Antibody Fv design against a halobacterial output domain

The target is the Halobacterial output domain-containing protein from Halobacteriales: MYEYELDDDEPPSEGIPMVVAAVEDCSLTEMTQLGKRIDPDALNRLLEEAPDDEMRVRFRYSGYGVSVTCDEVRVDEAPADFP

The starting Fv, numbered sequentially along each chain, is: VH: QVQLKESGPGLVQPSQTLSLTCTVSGFSLTSGGINWVRQATGRGLEWMGGVRAKGRIKYNSALKSRLTITRDTSKSQVFLKMHSLQSEDTATYYCARIPGDRISTLRGMDAWGQGTTVTVSS VL: DIQMTQSPASLSASLGETVTIECRASEDIEGYLAWYQQKPGKSPQLLIYNANSLHTGVPSRFSGSGSGTQYSLKINSLQSEDVASYFCQHNDRRPWTFGGGTKLELK

In silico complex, binder last:
Amino acid sequence: MYEYELDDDEPPSEGIPMVVAAVEDCSLTEMTQLGKRIDPDALNRLLEEAPDDEMRVRFRYSGYGVSVTCDEVRVDEAPADFP
Amino acid sequence: QVQLKESGPGLVQPSQTLSLTCTVSGFSLTSGGINWVRQATGRGLEWMGGVRAKGRIKYNSALKSRLTITRDTSKSQVFLKMHSLQSEDTATYYCARIPGDRISTLRGMDAWGQGTTVTVSS
Amino acid sequence: DIQMTQSPASLSASLGETVTIECRASEDIEGYLAWYQQKPGKSPQLLIYNANSLHTGVPSRFSGSGSGTQYSLKINSLQSEDVASYFCQHNDRRPWTFGGGTKLELK
Repeated sequence: MYEYELDDDEPPSEGIPMVVAAVEDCSLTEMTQLGKRIDPDALNRLLEEAPDDEMRVRFRYSGYGVSVTCDEVRVDEAPADFP
Repeated sequence: QVQLKESGPGLVQPSQTLSLTCTVSGFSLTSGGINWVRQATGRGLEWMGGVRAKGRIKYNSALKSRLTITRDTSKSQVFLKMHSLQSEDTATYYCARIPGDRISTLRGMDAWGQGTTVTVSS
Repeated sequence: DIQMTQSPASLSASLGETVTIECRASEDIEGYLAWYQQKPGKSPQLLIYNANSLHTGVPSRFSGSGSGTQYSLKINSLQSEDVASYFCQHNDRRPWTFGGGTKLELK
């Protein structure tokens, strides 16, 4: 399991491909676009509008399980029950 | 070698403000987060809040209204202030590190201070 | 808040026995679970992180397992230095909560 702390002005949708690219040791231009897996603007709005820091969104991206909040991105090999 | 040490008053009166300092050595506050955990007899361990390596501060919602955490990275110190103390705030207070300043393996609290006992007298 | 229910609250065992401590989360915590050991008069120390990963320097007779809401700590071949209290803790969504602890004693 890997974790990355988002900067205050860093949208979760920008952090996710960056973390996965670093874990795969590849460039961002080689990555599948996040928008093919989840709507990045909707994700950012959902996490920014959560009434506290209790919301965590989980989905599969580029062969990894991604777990994201407003302040962190976690990446692990996706278990079989991820969407 | 990573070390953390809590310091502050051992005895505080009800309704007063608690001020604790966590002094760290062997790592930079920008390379790991510091969390406050307290342990009261009969209540077990309670995560109070912490400051992450990038400076983001998080609080346990149960304590948020009376808790302030700050840090001074140049002094390698993290501060805890808690207002309106009551007898149930009698506990041993620990500071503990979670490493991580970049993309890193997710870890638990891998280094702890020795703790400081705070008694809130009636 | 995610509640962590730990069982048993206390446990007596003989040297060389295998013991298991259980931890249940009130919701799926995705393996975001740590185990801590606290010896009498000492601070907690990390044993296990990410449910089953052994912290550096922890003897291999300690192991963690589980997924979803159910987790276990196993101590093979109990040693006298294993007399301690053991706590599970999740680090999923905040606040991060601890189990109530298991006090392990020698018979």

All structures and outcomes here come from computational prediction, and none has been confirmed by experiment.

The first step mutates heavy Ile103 to Leu, heavy Leu106 to Tyr and light Arg93 to Glu. Ile103 rests on target Tyr2, Tyr4 and Val19, Leu106 on target Met1, Glu3 and Arg74, and Arg93 on target Glu54. If these mutations are made, binding is predicted to be poorer, so the starting design remains the running best. Leu103 keeps only Tyr4, Tyr106 keeps only Met1, and Glu93 hardly reaches the target. Lost packing is a plausible cause.

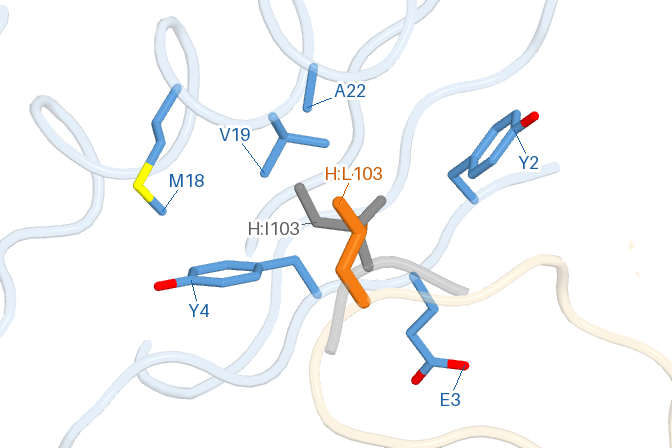
Heavy Ile103 to Leu near target Tyr2, Tyr4 and Val19, with the old side chain gray, the new one orange and target residues blue. Each close-up shows one of several predicted models, with close polar atoms joined by dashes; a bond that most other predictions lack is treated as absent in the text.

The next step mutates heavy Ser104, whose backbone hydrogen-bonds to that of target Glu3, to Thr. Predicted affinity increases, and this variant becomes the running best. The backbone bond persists, and salt bridges appear from heavy Arg56 to target Glu5 and from heavy Lys58 to target Glu54. Threonine favors an extended backbone and may steady the pairing.

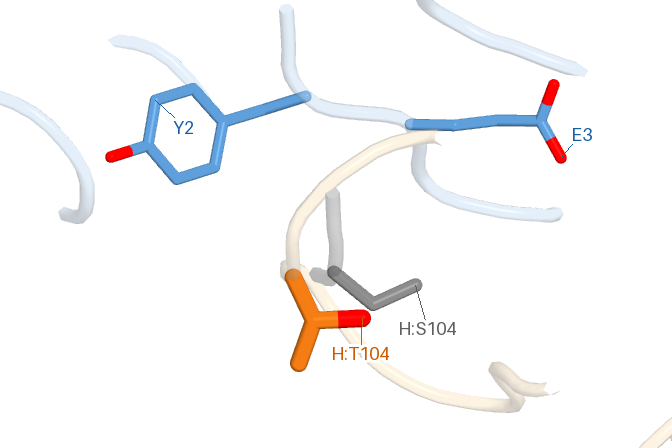
Heavy Ser104 to Thr beside target Tyr2 and Glu3.

Heavy Arg52 then goes to Ser, heavy Leu106 to Asn and light Glu30 to Phe. Arg52 forms salt bridges with target Glu3, Glu5, Asp71 and Glu72, Leu106 bonds to the backbone of target Met1, and Glu30 lies against target Arg58. The change seems to help predicted binding and is carried forward. Ser52 hydrogen-bonds to Glu5, Asn106 has no lasting contact, and Phe30 covers target Arg58 and Phe82. The aromatic packing may contribute, but the contacts do not readily explain a gain with so much lost.

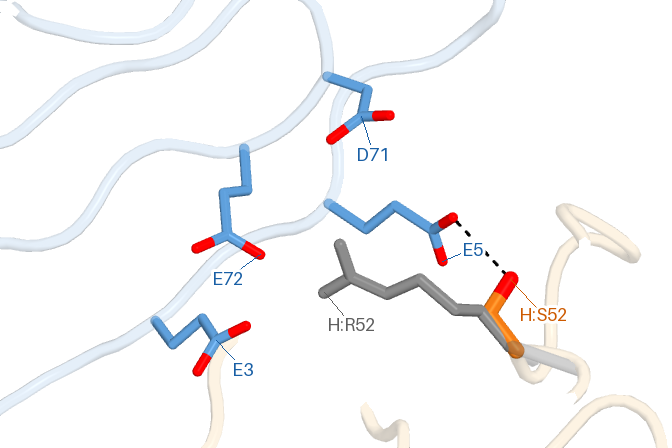
Heavy Arg52 to Ser among target Glu3, Glu5, Asp71 and Glu72.

Another step takes heavy Lys54 to Tyr, heavy Thr105 to Tyr and light Tyr32 to Leu. Lys54 pairs with target Asp7 and bonds to the backbone of target Glu5, Thr105 touches target Tyr2, and Tyr32 meets target Met1, Arg74 and Asp76. With these mutations, the binder is expected to bind far less avidly, and they are dropped. Tyr54 offers Asp7 only a neutral hydrogen bond, Tyr105 still touches Tyr2, and Leu32 retains just Met1. The missing charge and the shorter reach at light 32 could both matter.

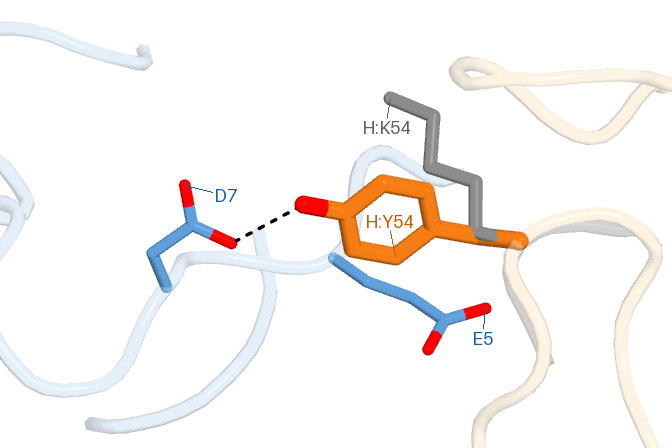
Heavy Lys54 to Tyr near target Glu5 and Asp7, with the old binder laid onto the new pose.

Next come heavy Arg102 to Met, heavy Arg107 to His and light Asp92 to Tyr. Arg102 grazes the target, Arg107 pairs with target Glu3, and Asp92 with target Arg56, Arg58 and Arg74. Binding is predicted to be poorer, leaving the running best unchanged. Met102 stays peripheral, His107 loses contact, and Tyr92 makes backbone hydrogen bonds but no salt bridges. Giving up charge pairs on both chains probably accounts for the decline.

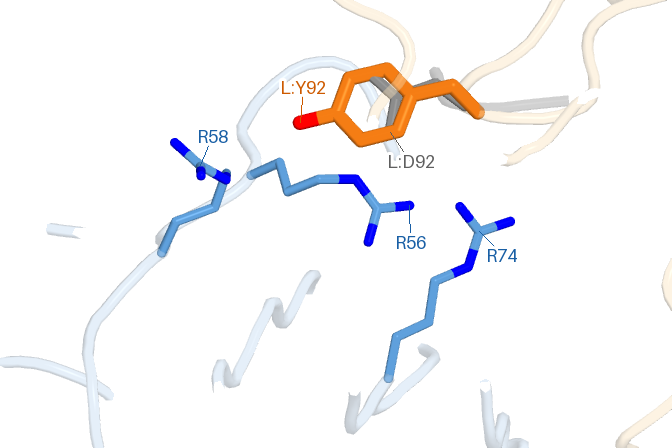
Light Asp92 to Tyr beside target Arg56, Arg58 and Arg74.

The following step mutates heavy Ala53 to Phe, heavy Arg56 to Gly and light Arg94 to Ser. Ala53 only brushes target Glu5, whereas heavy Arg56 bridges target Glu5, Asp8 and Asp71, and Arg94 pairs with target Glu54. Predicted affinity falls sharply relative to the running best, and the variant is discarded. None of the replacements makes more than a glancing contact, so this acidic surface likely misses both arginines.

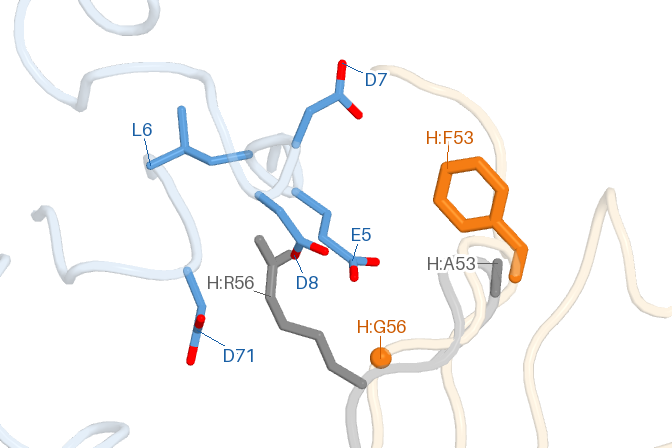
Heavy Arg56 to Gly and Ala53 to Phe near target Glu5, Asp8 and Asp71.

Heavy Thr104 now goes to Pro, light Phe30 back to Glu and light His55 to Phe. Thr104 holds the backbone bond to target Glu3, Phe30 sits on target Arg58 and Phe82, and His55 has no stable contact. The change seems to hurt badly in the prediction and is not kept. Pro104, lacking an amide hydrogen, loses the bond. Glu30 gains a salt bridge to Arg58 but leaves Phe82, and Phe55 stays clear. Broken backbone pairing and lost aromatic packing are both suspects.

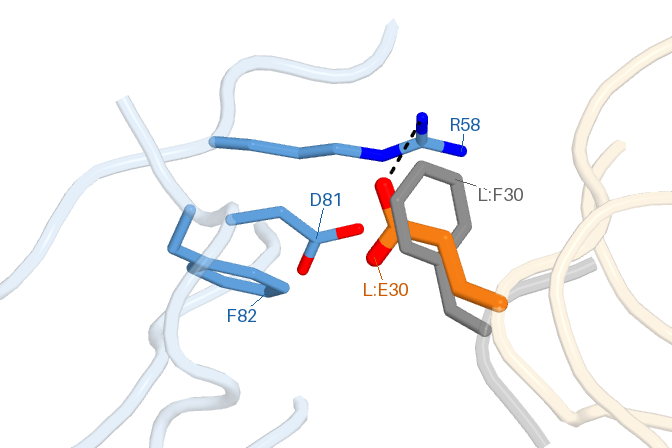
Light Phe30 to Glu near target Arg58, Asp81 and Phe82.

A further step makes heavy Lys54 to Leu, heavy Arg107 to Lys and light Gly31 to Glu. Lys54 and Arg107 pair with target Asp7 and Glu3 respectively, while Gly31 skims target Met1. The binder is expected to bind much less avidly, so the running best stands. Leu54 merely leans on target Glu5, Lys107 makes no consistent contact, and Glu31 skims target Pro79. The lost salt bridges are the likely cost, and charge alone appears insufficient to reach Glu3 from heavy 107.

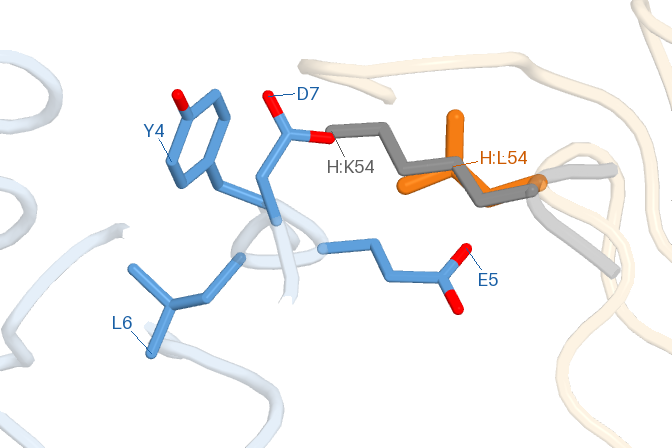
Heavy Lys54 to Leu near target Glu5 and Asp7.

Then heavy Ser52 goes to Gly, heavy Lys54 to Arg and heavy Thr105 to Val. These residues contact target Glu5, Asp7 and Tyr2 respectively. With this set, binding is predicted to be poorer, and it is set aside. Arg54 preserves the Asp7 salt bridge and Val105 the Tyr2 packing, but Gly52 has no hydroxyl for Glu5. Salt bridges from heavy Arg56 to Glu5 and heavy Lys58 to target Asp53 also vanish, suggesting a shifted CDR-H2.

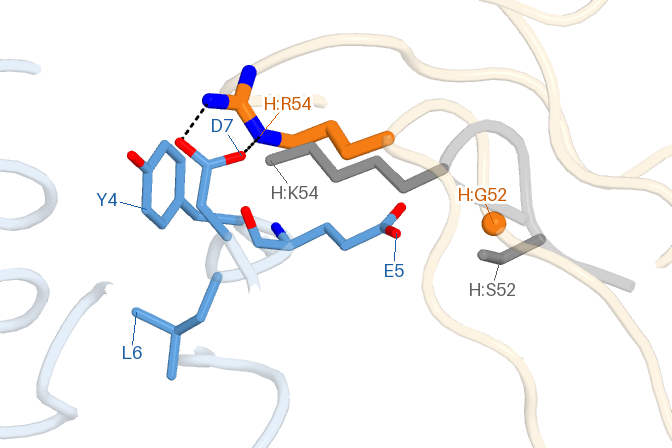
Heavy Lys54 to Arg and Ser52 to Gly near target Glu5 and Asp7.

The next step mutates heavy Ile103 to Arg, heavy Arg107 to Glu and light Asp92 to Gln. Ile103 fills the patch at target Tyr2, Tyr4 and Val19, Arg107 pairs with target Glu3, and Asp92 with the target's arginines. Computed affinity drops steeply, and the variant is rejected. Arg103 scarcely engages, Glu107 makes no lasting contact, and Gln92 has only a backbone bond to target Arg56. Each replacement looks chemically mismatched to its site, though their shares cannot be separated.

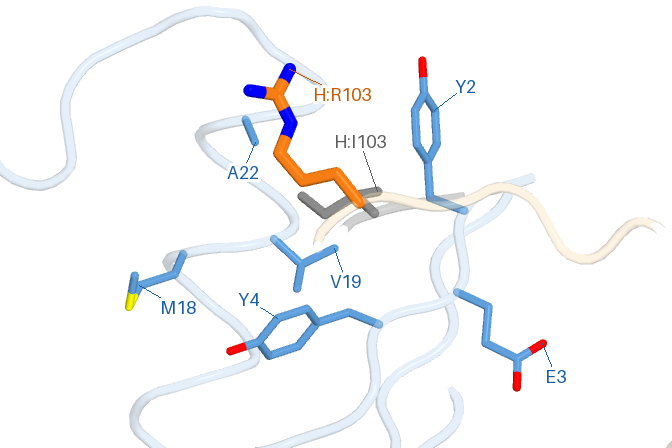
Heavy Ile103 to Arg near target Tyr2, Tyr4, Val19 and Ala22.

Heavy Thr105 then goes to Gln, heavy Asn106 to Ile and light Arg93 to Gln. Thr105 lies against target Tyr2, Asn106 has no stable partner, and Arg93 grazes target Glu54 and Arg56. The change seems to help in the model and gives a new running best. Gln105 adds a hydrogen bond to Tyr2, while Ile106 restores the backbone bond to target Met1 and nestles against target Met1, Tyr2, Glu3 and Arg74. Gln93 remains marginal, so the tighter CDR-H3 fit is the likely source.

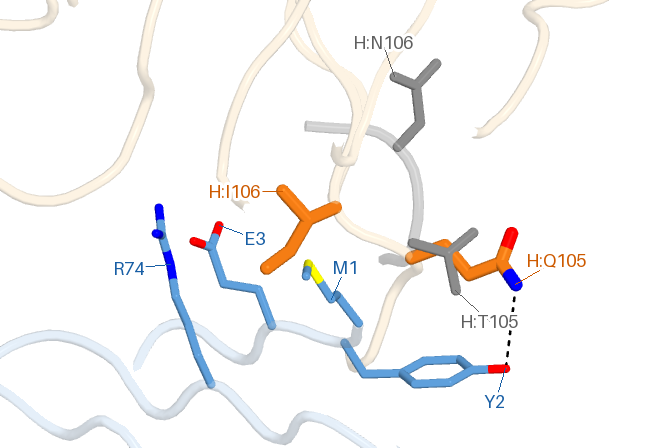
Heavy Asn106 to Ile and Thr105 to Gln near target Met1, Tyr2, Glu3 and Arg74.

Another step takes heavy Ser52 to Asn, heavy Arg56 to Tyr and heavy Ile106 back to Asn. Ser52 bonds to target Glu5, heavy Arg56 bridges target Glu5, Asp8 and Asp71, and Ile106 grips the target's N-terminus. The binder is expected to bind less avidly, and the mutations are dropped. The pose changes, with Asn52 brushing target Glu3, Tyr56 lying on target Tyr4 and Glu5, and Asn106 touching only target Met1. Releasing anchors in both loops may let the Fv move.

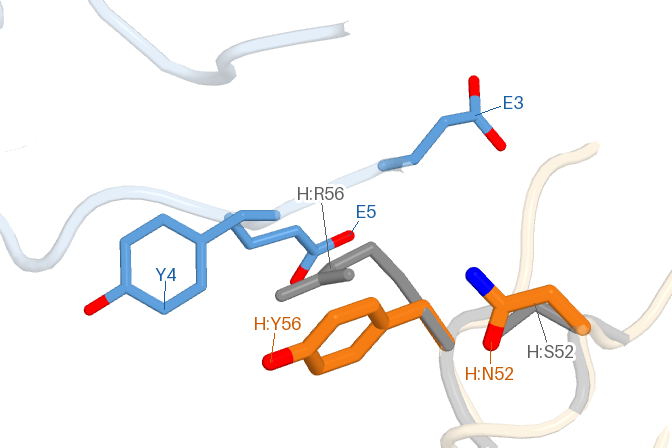
Heavy Arg56 to Tyr and Ser52 to Asn near target Glu3, Tyr4 and Glu5, with the old binder laid onto the new pose.

Next are heavy Arg56 to Gln, heavy Ile103 to Phe and light Asp92 to Gly. Heavy Arg56 serves the same acidic cluster, Ile103 contacts target Tyr2, Tyr4 and Val19, and Asp92 pairs with target Arg56 and Arg58. Binding is predicted to be poorer, so the running best holds. Phe103 keeps both tyrosines and trades Val19 for target Ala22, while Gln56 and Gly92 make only faint contact. The lost salt bridges probably matter more than the altered packing.

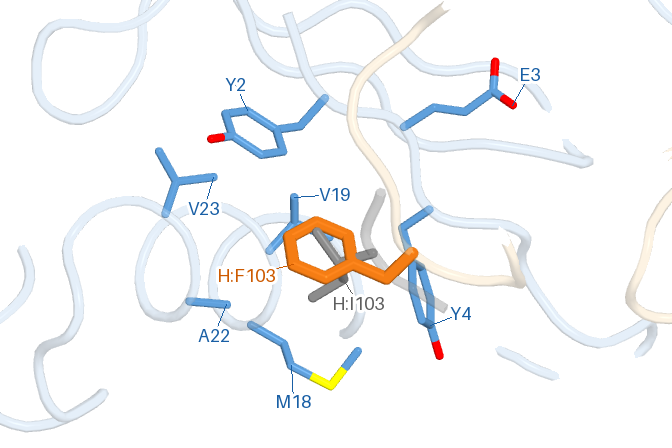
Heavy Ile103 to Phe near target Tyr2, Tyr4, Val19 and Ala22.

Light Asp92, paired with target Arg56 and Arg58, is then mutated to Arg on its own. Predicted affinity decreases, and Asp is retained. Arg92 makes backbone hydrogen bonds to target Arg56 and Arg74 but places a positive charge beside the former, and light Phe30 slips off target Phe82. This supports a preference for an acid here.

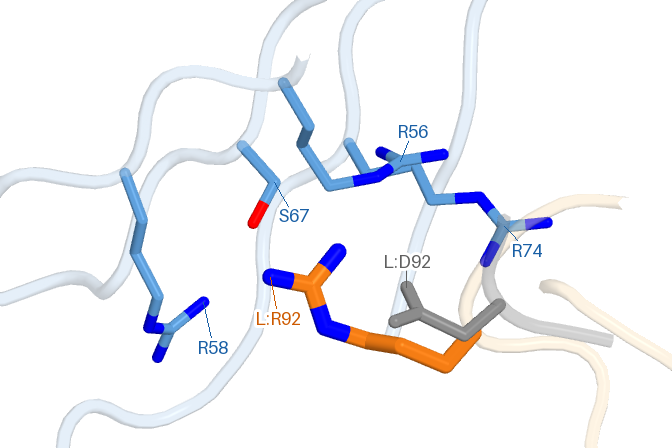
Light Asp92 to Arg beside target Arg56, Arg58 and Arg74.

The following step mutates heavy Ser52, hydrogen-bonded to target Glu5, to Asp. The change seems to hurt predicted binding and is discarded. Asp52 sets its carboxylate against Glu5, which loses its salt bridge to heavy Arg56 and its backbone bond to heavy Lys54. Repulsion plausibly unsettles this network.

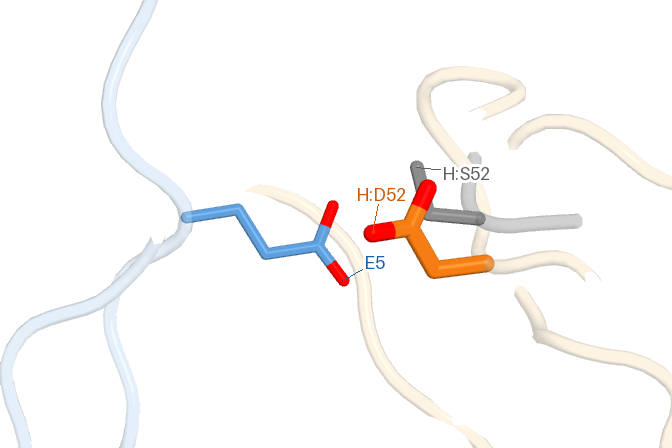
Heavy Ser52 to Asp beside target Glu5.

Light Gln93, at the fringe of target Glu54 and Arg56, then goes back to Arg. The binder is expected to bind about as before, and Gln stays. Arg93 is equally peripheral, although heavy Lys58 gains a salt bridge to Glu54. The earlier gain that included Gln93 therefore probably came from heavy Gln105, Ile106 or both.

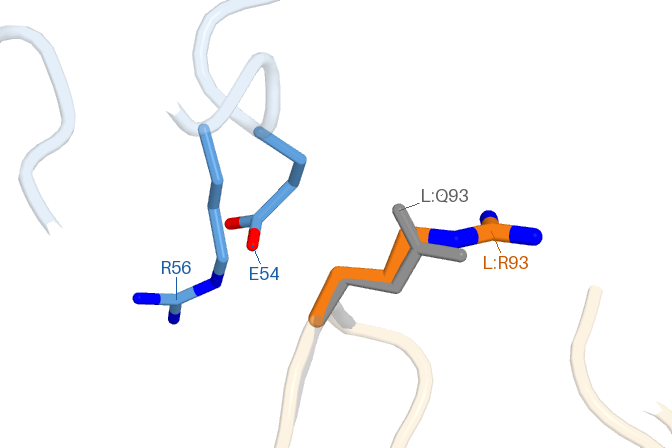
Light Gln93 to Arg near target Glu54 and Arg56.

The best design overall carries heavy Ser52, Thr104, Gln105 and Ile106 with light Phe30 and Gln93. It is predicted to bind far better than the start, through a confidently modelled interface: VH: QVQLKESGPGLVQPSQTLSLTCTVSGFSLTSGGINWVRQATGRGLEWMGGVSAKGRIKYNSALKSRLTITRDTSKSQVFLKMHSLQSEDTATYYCARIPGDRITQIRGMDAWGQGTTVTVSS VL: DIQMTQSPASLSASLGETVTIECRASEDIFGYLAWYQQKPGKSPQLLIYNANSLHTGVPSRFSGSGSGTQYSLKINSLQSEDVASYFCQHNDQRPWTFGGGTKLELK

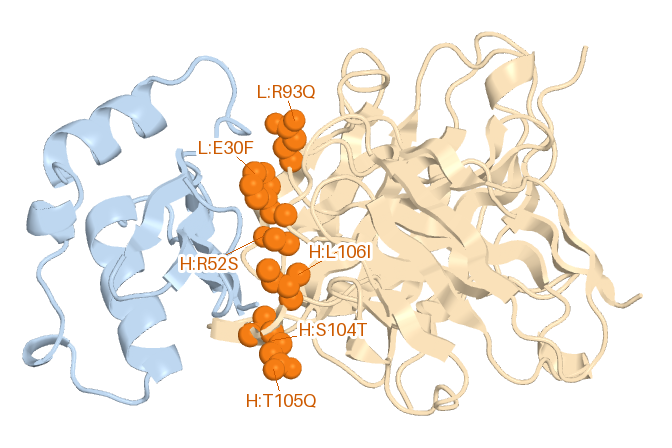
The whole final complex, with the target pale blue, the binder pale orange and side chains that differ from the start as orange spheres.

The predictions favor a CDR-H3 that pairs backbone to backbone with the target's N-terminus, with Thr at heavy 104, Gln at heavy 105 for target Tyr2, and branched hydrophobic side chains at heavy 103 and 106. They favor positive charge at heavy 54, 56 and 58 and light 94, facing target Glu5, Asp7, Asp8, Asp53, Glu54, Asp71 and Glu72, plus Arg at heavy 107 and a small hydroxyl at heavy 52. Target Arg56 and Arg58 suit an acid at light 92, while aromatics at light 30 and 32 cover target Phe82, Met1 and Arg74. Light 93 accepts Gln or Arg.

The clearest things to avoid are an acid at heavy 52 and a base at light 92. On evidence from combined mutations only, the predictions also disfavor proline at heavy 104, a charge at heavy 103, and neutral replacements for heavy Lys54 or Arg56.